# Reading a Receiver Domain's Surface, One Edit at a Time

One tyrosine stands out on this target. It sits on a helix, surrounded by greasy residues on one side and acidic ones on the other, and an antibody that wants this site has to decide what to lay against it. The target is a response regulator receiver domain-containing protein from *Spirosoma fluviale*, and the sequence shown may be one domain of it. Receiver domains are signalling modules, best known from bacteria, that are typically switched by phosphorylation of an aspartate.

The target's sequence: MHKYLILHKIYDLVLLSKYIMRNHILFVDDDPFIGFLIQHGLKKKFELTSCTNGLQAIDWFEKGHQPDLIITDLNMPLVTGQALIERIRSSSRGQQIPILVVSANTDNIVRNYCQELGANDFIGKPFSLKELILRINRQLQSTPIA

The binder is an antibody Fv, a heavy-chain and a light-chain variable domain. The starting sequence: VH: QVQLQESGAEVMKPGASVKISCKATGYKFKYYPMEWVKQRPGHGLEWIGEITPALENIYYNEKFKGKATFTADTSSNTAYMQLSSLTSEDSAVYYCARRGPIGYYWGQGTTLTVSS VL: DIELTQSPATLSVTPGDSVSLSCRASQSVLLSLHWYQQKSHESPRLLIKYADELESGIPSRFSGSGSGTDFTLSINSVETEDFGMYFCQQVLLPPKTFGGGTKLEIK

Residues are numbered sequentially along each chain, not by an antibody scheme. Every structure and every verdict below comes from computed models; nothing here has been measured in a lab.

The distinctive tyrosine is the target's Y113. In the starting model, heavy-chain Y31, T52 and L55 all rest against it. Nearby, heavy-chain K28 pairs its positive charge with the target's E116, and heavy-chain R99 does the same with the target's E86. The light chain covers the other side: L30 lies on the target's I58 and D59, L31 meets E62, Y50 covers R87 and S90, and L92 and L93 reach L55 and L78.

Each candidate below changes the working design, meaning the best one so far.

## Heavy-chain Y31R and T52R with light-chain Y50F

Heavy-chain Y31, in the first loop, lies across the target's N112, Y113 and E116. T52, in the second loop, touches Y113, and light-chain Y50 covers the target's R87 and S90. Are these three edits together likely to hurt the interaction?

Yes, the candidate is predicted to bind less well, so the starting design stays. R31 now reaches only E116, R52 pairs with the target's E86 while keeping Y113, and F50 holds its old contacts. Heavy-chain K28 loses its salt bridge with E116. Crowding positive charges together may be part of the cost, but the three edits can't be separated.

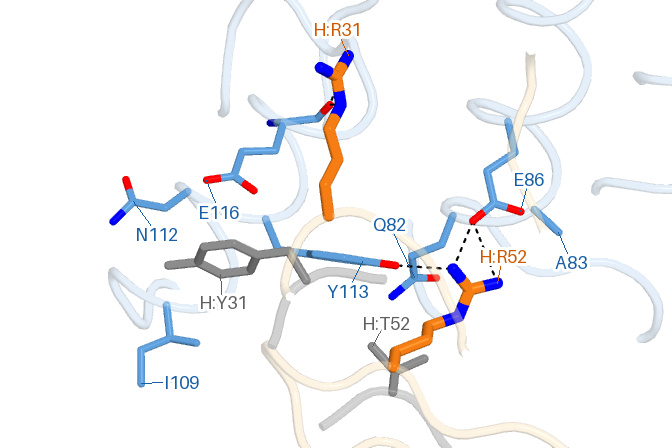
Heavy-chain Y31R and T52R near the target's E86, Y113 and E116, with the old side chains in gray, the new ones in orange and the target's residues in blue. Here and below, any dashes link polar atoms that lie close in one sampled model; the description keeps to bonds found in a majority of the models.

## Heavy-chain K30I

Heavy-chain K30 is in the first loop, between K28 and Y31, and has no steady contact with the target. Suppose we need a binder at least as good as the working design. Does K30I clear that bar?

Yes, and it is predicted to surpass it, so I30 is carried forward. The new isoleucine has no steady contact either. The modelled contacts therefore don't explain the gain.

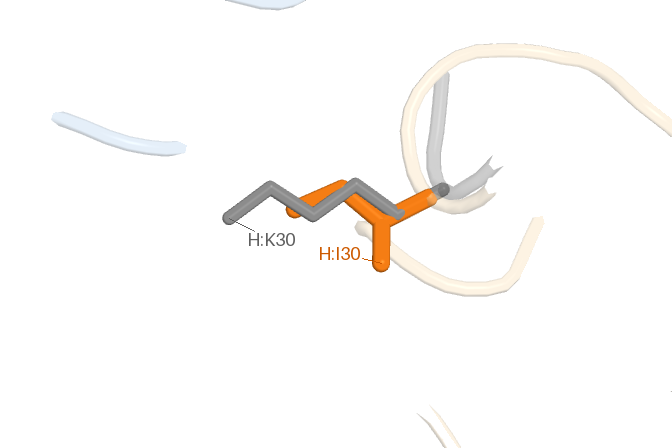
Heavy-chain K30I, with no target residue close enough to be drawn.

## Heavy-chain Y59Q with light-chain L31E and Y50L

Heavy-chain Y59 has no steady contact with the target. Light-chain L31 lies on the target's E62 and bonds to it through its own backbone, while light-chain Y50 covers R87 and S90. True or false: making all three edits changes binding very little?

False; binding is predicted to deteriorate badly, and the working design is unchanged. The model doesn't settle on a reliable placement for the altered residues, so there are no new contacts to interpret. Nor can the loss be pinned on any one of the three.

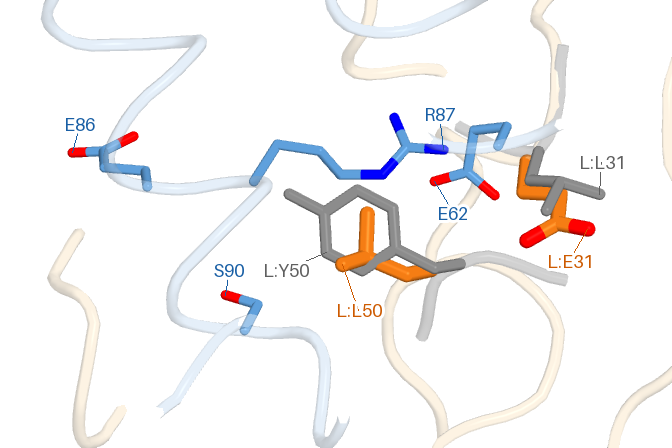
Light-chain L31E and Y50L beside the target's E62, R87 and S90.

## Heavy-chain K28R

Heavy-chain K28 lies on the target's E116 and forms a salt bridge with it. True or false: with K28R, the binder no longer binds as well as the working design?

False; it is predicted to bind just as well, and with no gain the working design keeps its lysine. R28 makes the same contact and the same salt bridge. Keeping the positive charge is probably what matters here, more than which residue carries it.

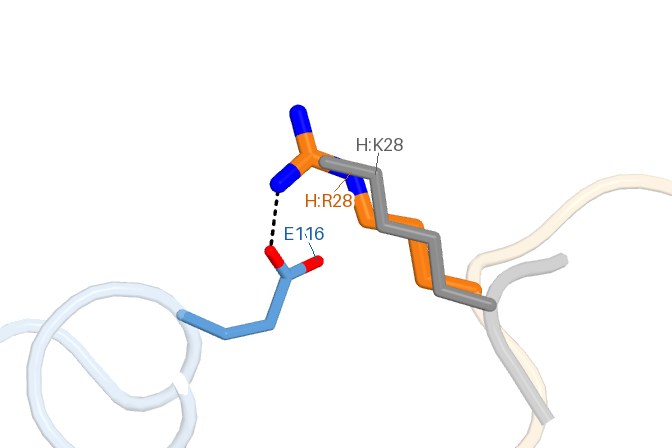
Heavy-chain K28R facing the target's E116.

## Heavy-chain Y31K and L55V with light-chain L31R

Heavy-chain Y31 spans the target's N112, Y113 and E116. L55, in the second heavy-chain loop, rests on V110 and Y113, and light-chain L31 holds E62. Could this trio of edits hurt the interaction?

Yes, and the predicted harm is large, so none of it is kept. K31 gains a salt bridge with E116 but no longer touches N112 or Y113. V55 keeps Y113 and loses V110, while R31 on the light chain holds E62 as before. Heavy-chain Y32 also lets go of E116. Smaller or narrower side chains may leave the target's greasy surface less well covered, though no single edit can be blamed.

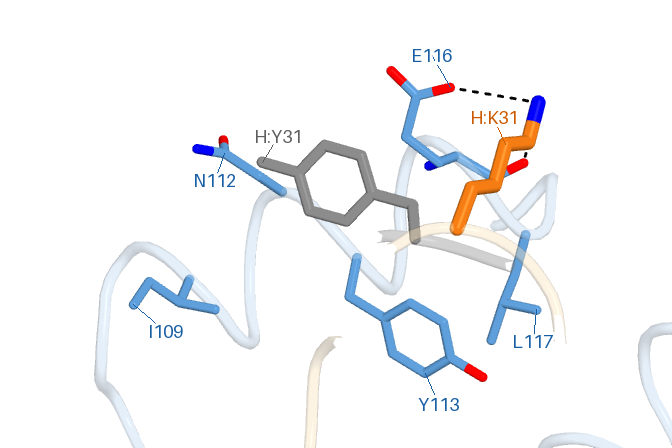
Heavy-chain Y31K near the target's N112, Y113 and E116.

## Light-chain E53I

Light-chain E53, in the second loop, only grazes the target's R87, S90 and S91. We want a binder no worse than the working design. Does E53I qualify?

Yes, and it is predicted to do better, so I53 joins I30 in the working design. The isoleucine makes the same light contacts as the glutamate did. Elsewhere, heavy-chain A54 now meets Y113, while Y32 stops resting on E116 and R99 on E86. Such a mixed exchange doesn't account for the improvement.

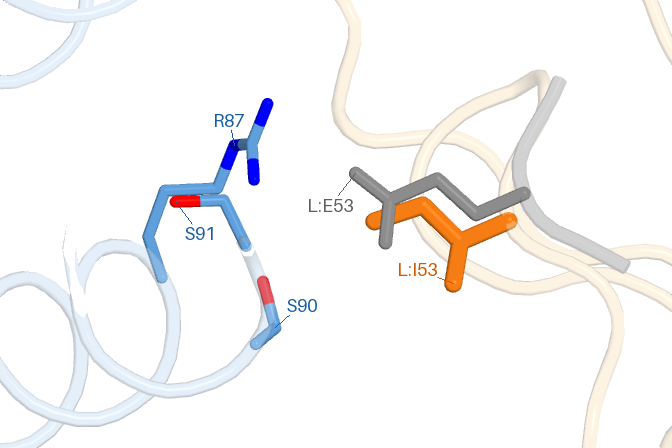
Light-chain E53I beside the target's R87, S90 and S91.

## Heavy-chain K28R on the updated design

The working design has changed, and heavy-chain K28 still holds its salt bridge with the target's E116. True or false: K28R makes very little difference to binding?

True, as far as the prediction goes, and lysine stays. R28 keeps the salt bridge. The likely reason is again the shared positive charge.

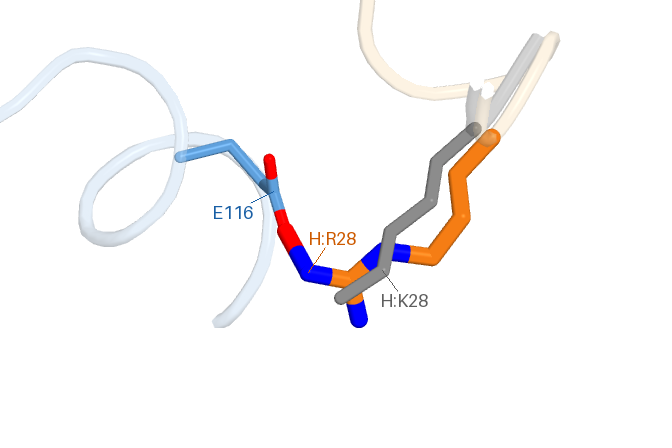
Heavy-chain K28R and the target's E116 in the updated design.

## Heavy-chain K28R with light-chain L31F and I53N

Here K28R comes with two light-chain edits. K28 pairs with the target's E116, L31 lies on E62 with a backbone bond to it, and I53 grazes R87, S90 and S91. True or false: the binder no longer binds as well as the working design?

True; it is predicted to bind less well, and the working design stands. R28 has no steady contact this time, F31 keeps everything L31 had, and N53 loses its touch on S91. The missing charge pair with E116 may contribute, but the edits were made together and the cause stays open.

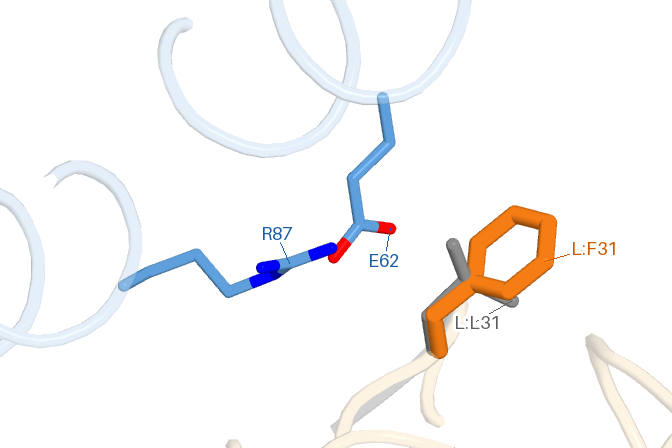
Light-chain L31F near the target's E62 and R87.

## Heavy-chain T52I

Heavy-chain T52 rests against the target's Y113. Is swapping it for isoleucine likely to hurt the interaction?

No, binding is predicted to stay about the same, and threonine is retained. I52 still lies on Y113, and heavy-chain R99 regains its contact with E86. Both side chains are modest in size and branched, which may be why either one suits this spot.

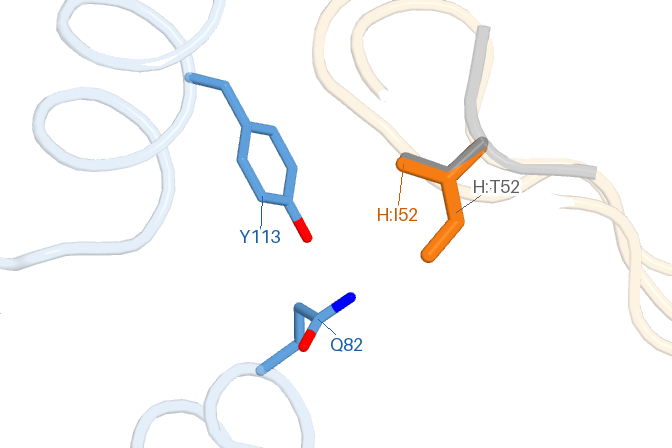
Heavy-chain T52I against the target's Y113, with Q82 nearby.

## Heavy-chain L55Q

Heavy-chain L55 now sits on the target's L74, V110 and Y113. Does a binder with L55Q at least equal the working design?

No, it is predicted to fall far short, and leucine stays. Q55 touches only V110, and neighbouring A54 loses Y113 too. This is a single edit, so the loss belongs to it. The likely reason is polarity: glutamine is a poor match for a greasy patch that leucine fills well.

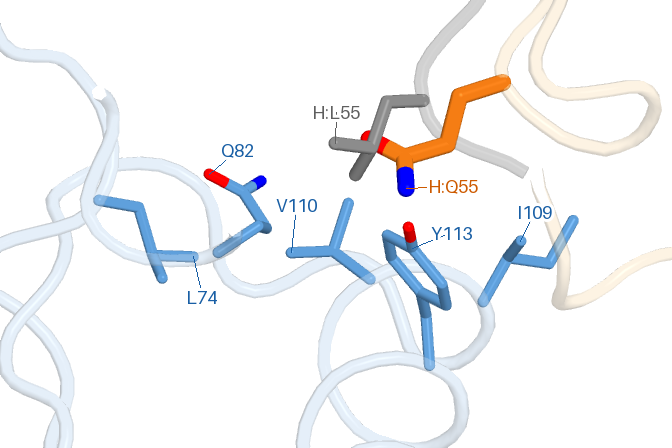
Heavy-chain L55Q among the target's L74, V110 and Y113.

## Heavy-chain N57L

Heavy-chain N57, towards the edge of the second loop's contact area, just reaches the target's N75. True or false: N57L changes binding very little?

True, by prediction, and asparagine is kept. L57 has no steady contact at all. So little was touching here that there was probably little to lose.

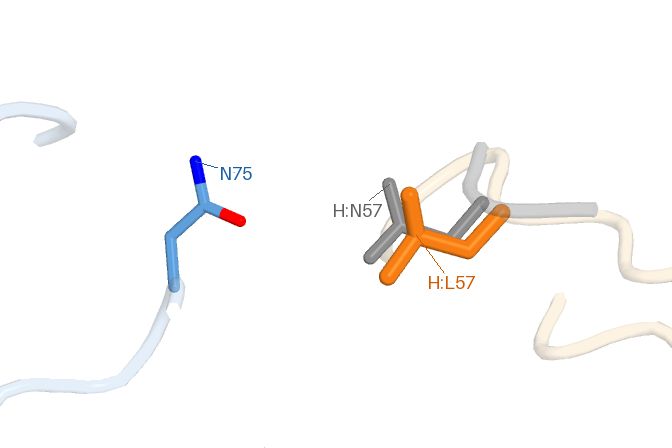
Heavy-chain N57L near the target's N75.

## Heavy-chain P101F

Heavy-chain P101, in the third loop, touched the target in the starting model but has no steady contact in the working design. True or false: with P101F, the binder no longer binds as well?

False; it is predicted to bind just as well, without improving, so proline remains. F101 reaches the target's R89 and L117, and heavy-chain R99 returns to E86. More contact brings no predicted gain, and the model doesn't show why.

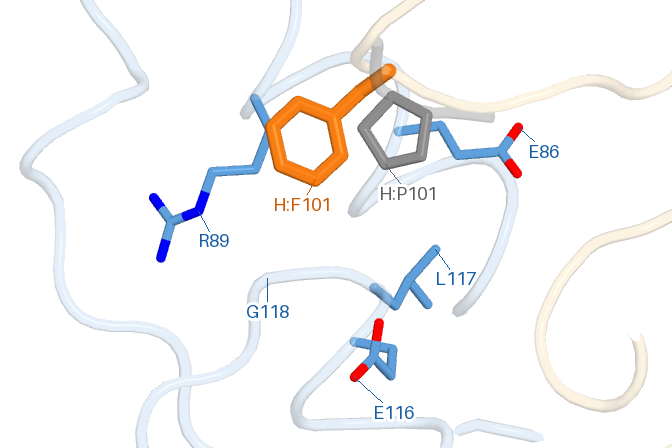
Heavy-chain P101F near the target's R89 and L117.

## Heavy-chain Y31T, A54M and G100K

Heavy-chain Y31 lies on the target's N112, Y113 and E116 and hydrogen-bonds to N112. A54 rests on Y113, and G100 has no steady contact. Would these three edits harm the interaction?

Yes, and badly, according to the prediction; all three are dropped. T31 touches only Y113, while M54 spreads over I109, V110 and Y113. K100 still contacts nothing steadily, and K28 loses its salt bridge with E116. M54's wider reach doesn't rescue the design. Threonine's small size probably leaves ground uncovered that tyrosine had filled, although the edits aren't isolated.

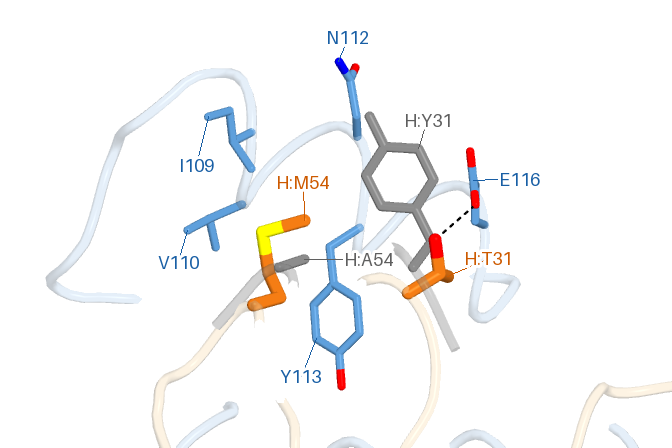
Heavy-chain Y31T and A54M near the target's I109, V110, N112, Y113 and E116.

## Light-chain L93I

Light-chain L93, in the third loop, brushes the target's L78 and V79. Is L93I at least as good as the working design?

Yes, it is predicted to match it, but not to beat it, so leucine stays. I93 brushes V79 alone, while neighbouring L92 picks up V79 and heavy-chain R99 regains E86. Leucine and isoleucine are similar in size and greasiness, which probably explains the tie.

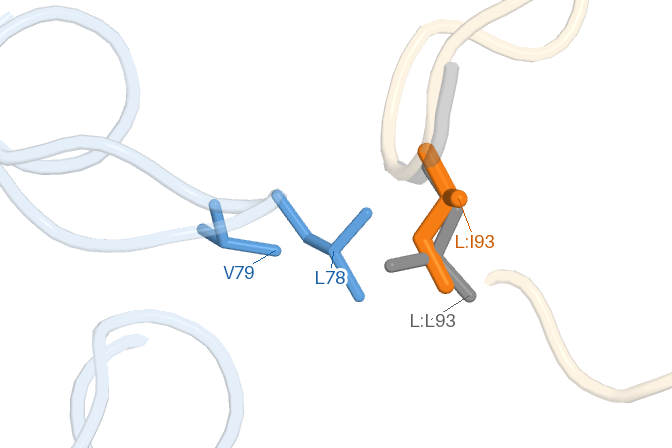
Light-chain L93I beside the target's L78 and V79.

## Heavy-chain Y32L

Heavy-chain Y32, next to Y31 in the first loop, hydrogen-bonds to the target's E116. True or false: Y32L changes binding very little?

False; binding is predicted to deteriorate, and tyrosine stays. L32 has no steady contact, and A54 drops away from Y113, though R99 regains E86. Leucine's side chain can't form a hydrogen bond, so losing the one to E116 is the likely cost.

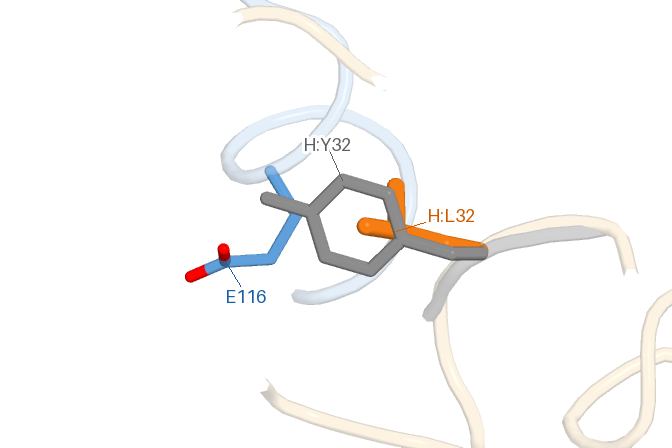
Heavy-chain Y32L facing the target's E116.

## Light-chain Y50W

Light-chain Y50 covers the target's R87 and S90. True or false: with Y50W, the binder no longer binds as well as the working design?

True; it is predicted to bind less well, so tyrosine stays. W50 keeps both neighbours and even adds a hydrogen bond to S90, but heavy-chain Y31 loses its bond to N112. Tryptophan's extra bulk may disturb the fit, though the contacts alone don't prove it.

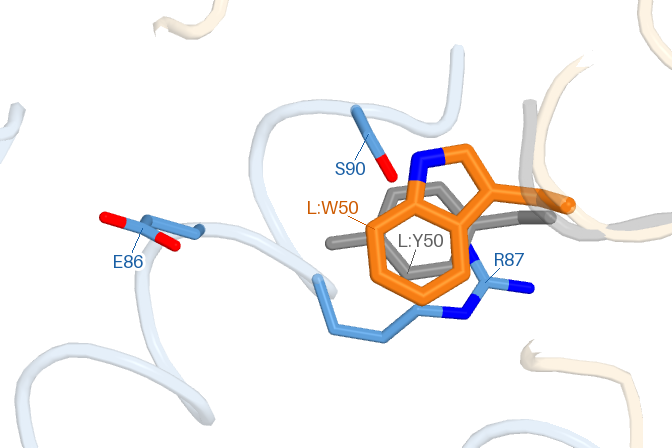
Light-chain Y50W beside the target's R87 and S90.

## Heavy-chain K28R and P53I with light-chain L31E

Heavy-chain K28 pairs with the target's E116, P53 has no steady contact, and light-chain L31 lies on E62 with its backbone bond. Is this combination likely to hurt the interaction?

No, it should help: binding is predicted to improve, and all three edits are carried forward. R28 keeps the salt bridge and I53 still touches nothing steadily. Light-chain E31 keeps its hold on E62, despite the like charges, and gains a salt bridge with the target's R87. Heavy-chain Y31 also reaches I109. The new charge pair may outweigh the repulsion, but no variant isolates it.

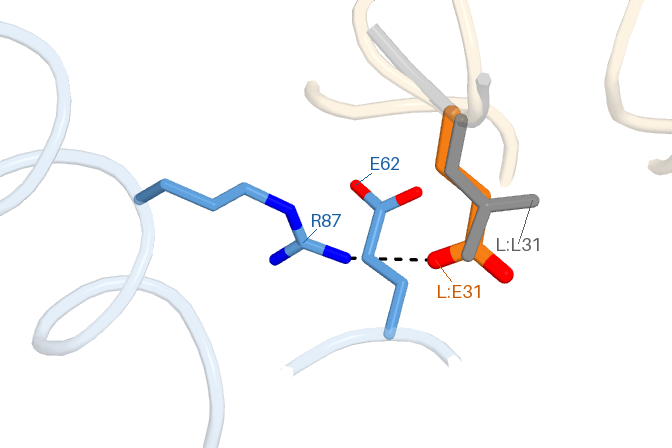
Light-chain L31E between the target's E62 and R87.

## The best design

The overall best is this last combination, built on I30 and light-chain I53. It is predicted to bind far better than the starting design. Its sequence: VH: QVQLQESGAEVMKPGASVKISCKATGYRFIYYPMEWVKQRPGHGLEWIGEITIALENIYYNEKFKGKATFTADTSSNTAYMQLSSLTSEDSAVYYCARRGPIGYYWGQGTTLTVSS VL: DIELTQSPATLSVTPGDSVSLSCRASQSVLESLHWYQQKSHESPRLLIKYADILESGIPSRFSGSGSGTDFTLSINSVETEDFGMYFCQQVLLPPKTFGGGTKLEIK

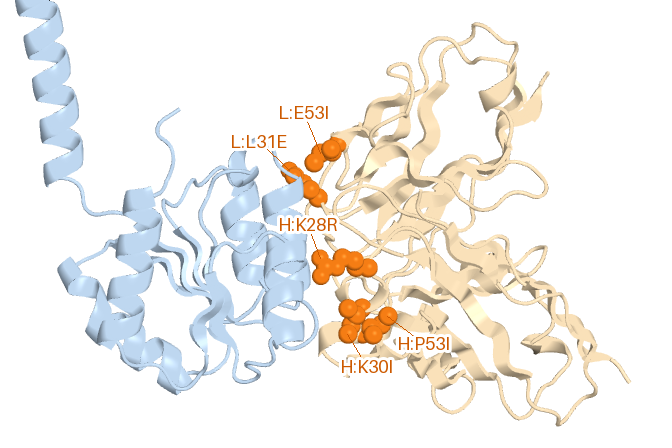
The whole final complex, with the target in pale blue, the binder in pale orange, and the side chains that differ from the start as orange spheres.

## What this target wants from a binder

The predictions favor a greasy centre with well-placed charges around it. At heavy-chain 55, leucine suits the target's L74, V110 and Y113. Glutamine alone is very costly there, and valine appeared only in a group that failed badly.

Heavy-chain 32 favors a tyrosine that can hydrogen-bond to the target's E116. Heavy-chain 31 also seems to want tyrosine, which spans N112, Y113 and E116. Arginine, lysine and threonine all came with predicted losses, but always alongside other edits.

At heavy-chain 28, a positive charge facing E116 is favored, and lysine and arginine look interchangeable. Heavy-chain 52 accepts threonine or isoleucine against Y113; arginine was tried only in a losing group.

On the light chain, tyrosine at 50 is the safest choice over R87 and S90. Tryptophan alone is worse, and phenylalanine and leucine appeared only in losing groups. Isoleucine is favored over glutamate at 53, and over lysine at heavy-chain 30, for reasons the contacts don't reveal.

Light-chain 31 needs the most caution. Glutamate can pair with R87, yet it appears in both a badly losing group and the best design, so its value may depend on its surroundings. Heavy-chain 57 and 101 and light-chain 93 tolerate the single edits tried, which makes them less promising places to look for gains.

Above all, avoid putting polar groups into the greasy patch around Y113, and don't count on extra contacts alone to improve predicted binding.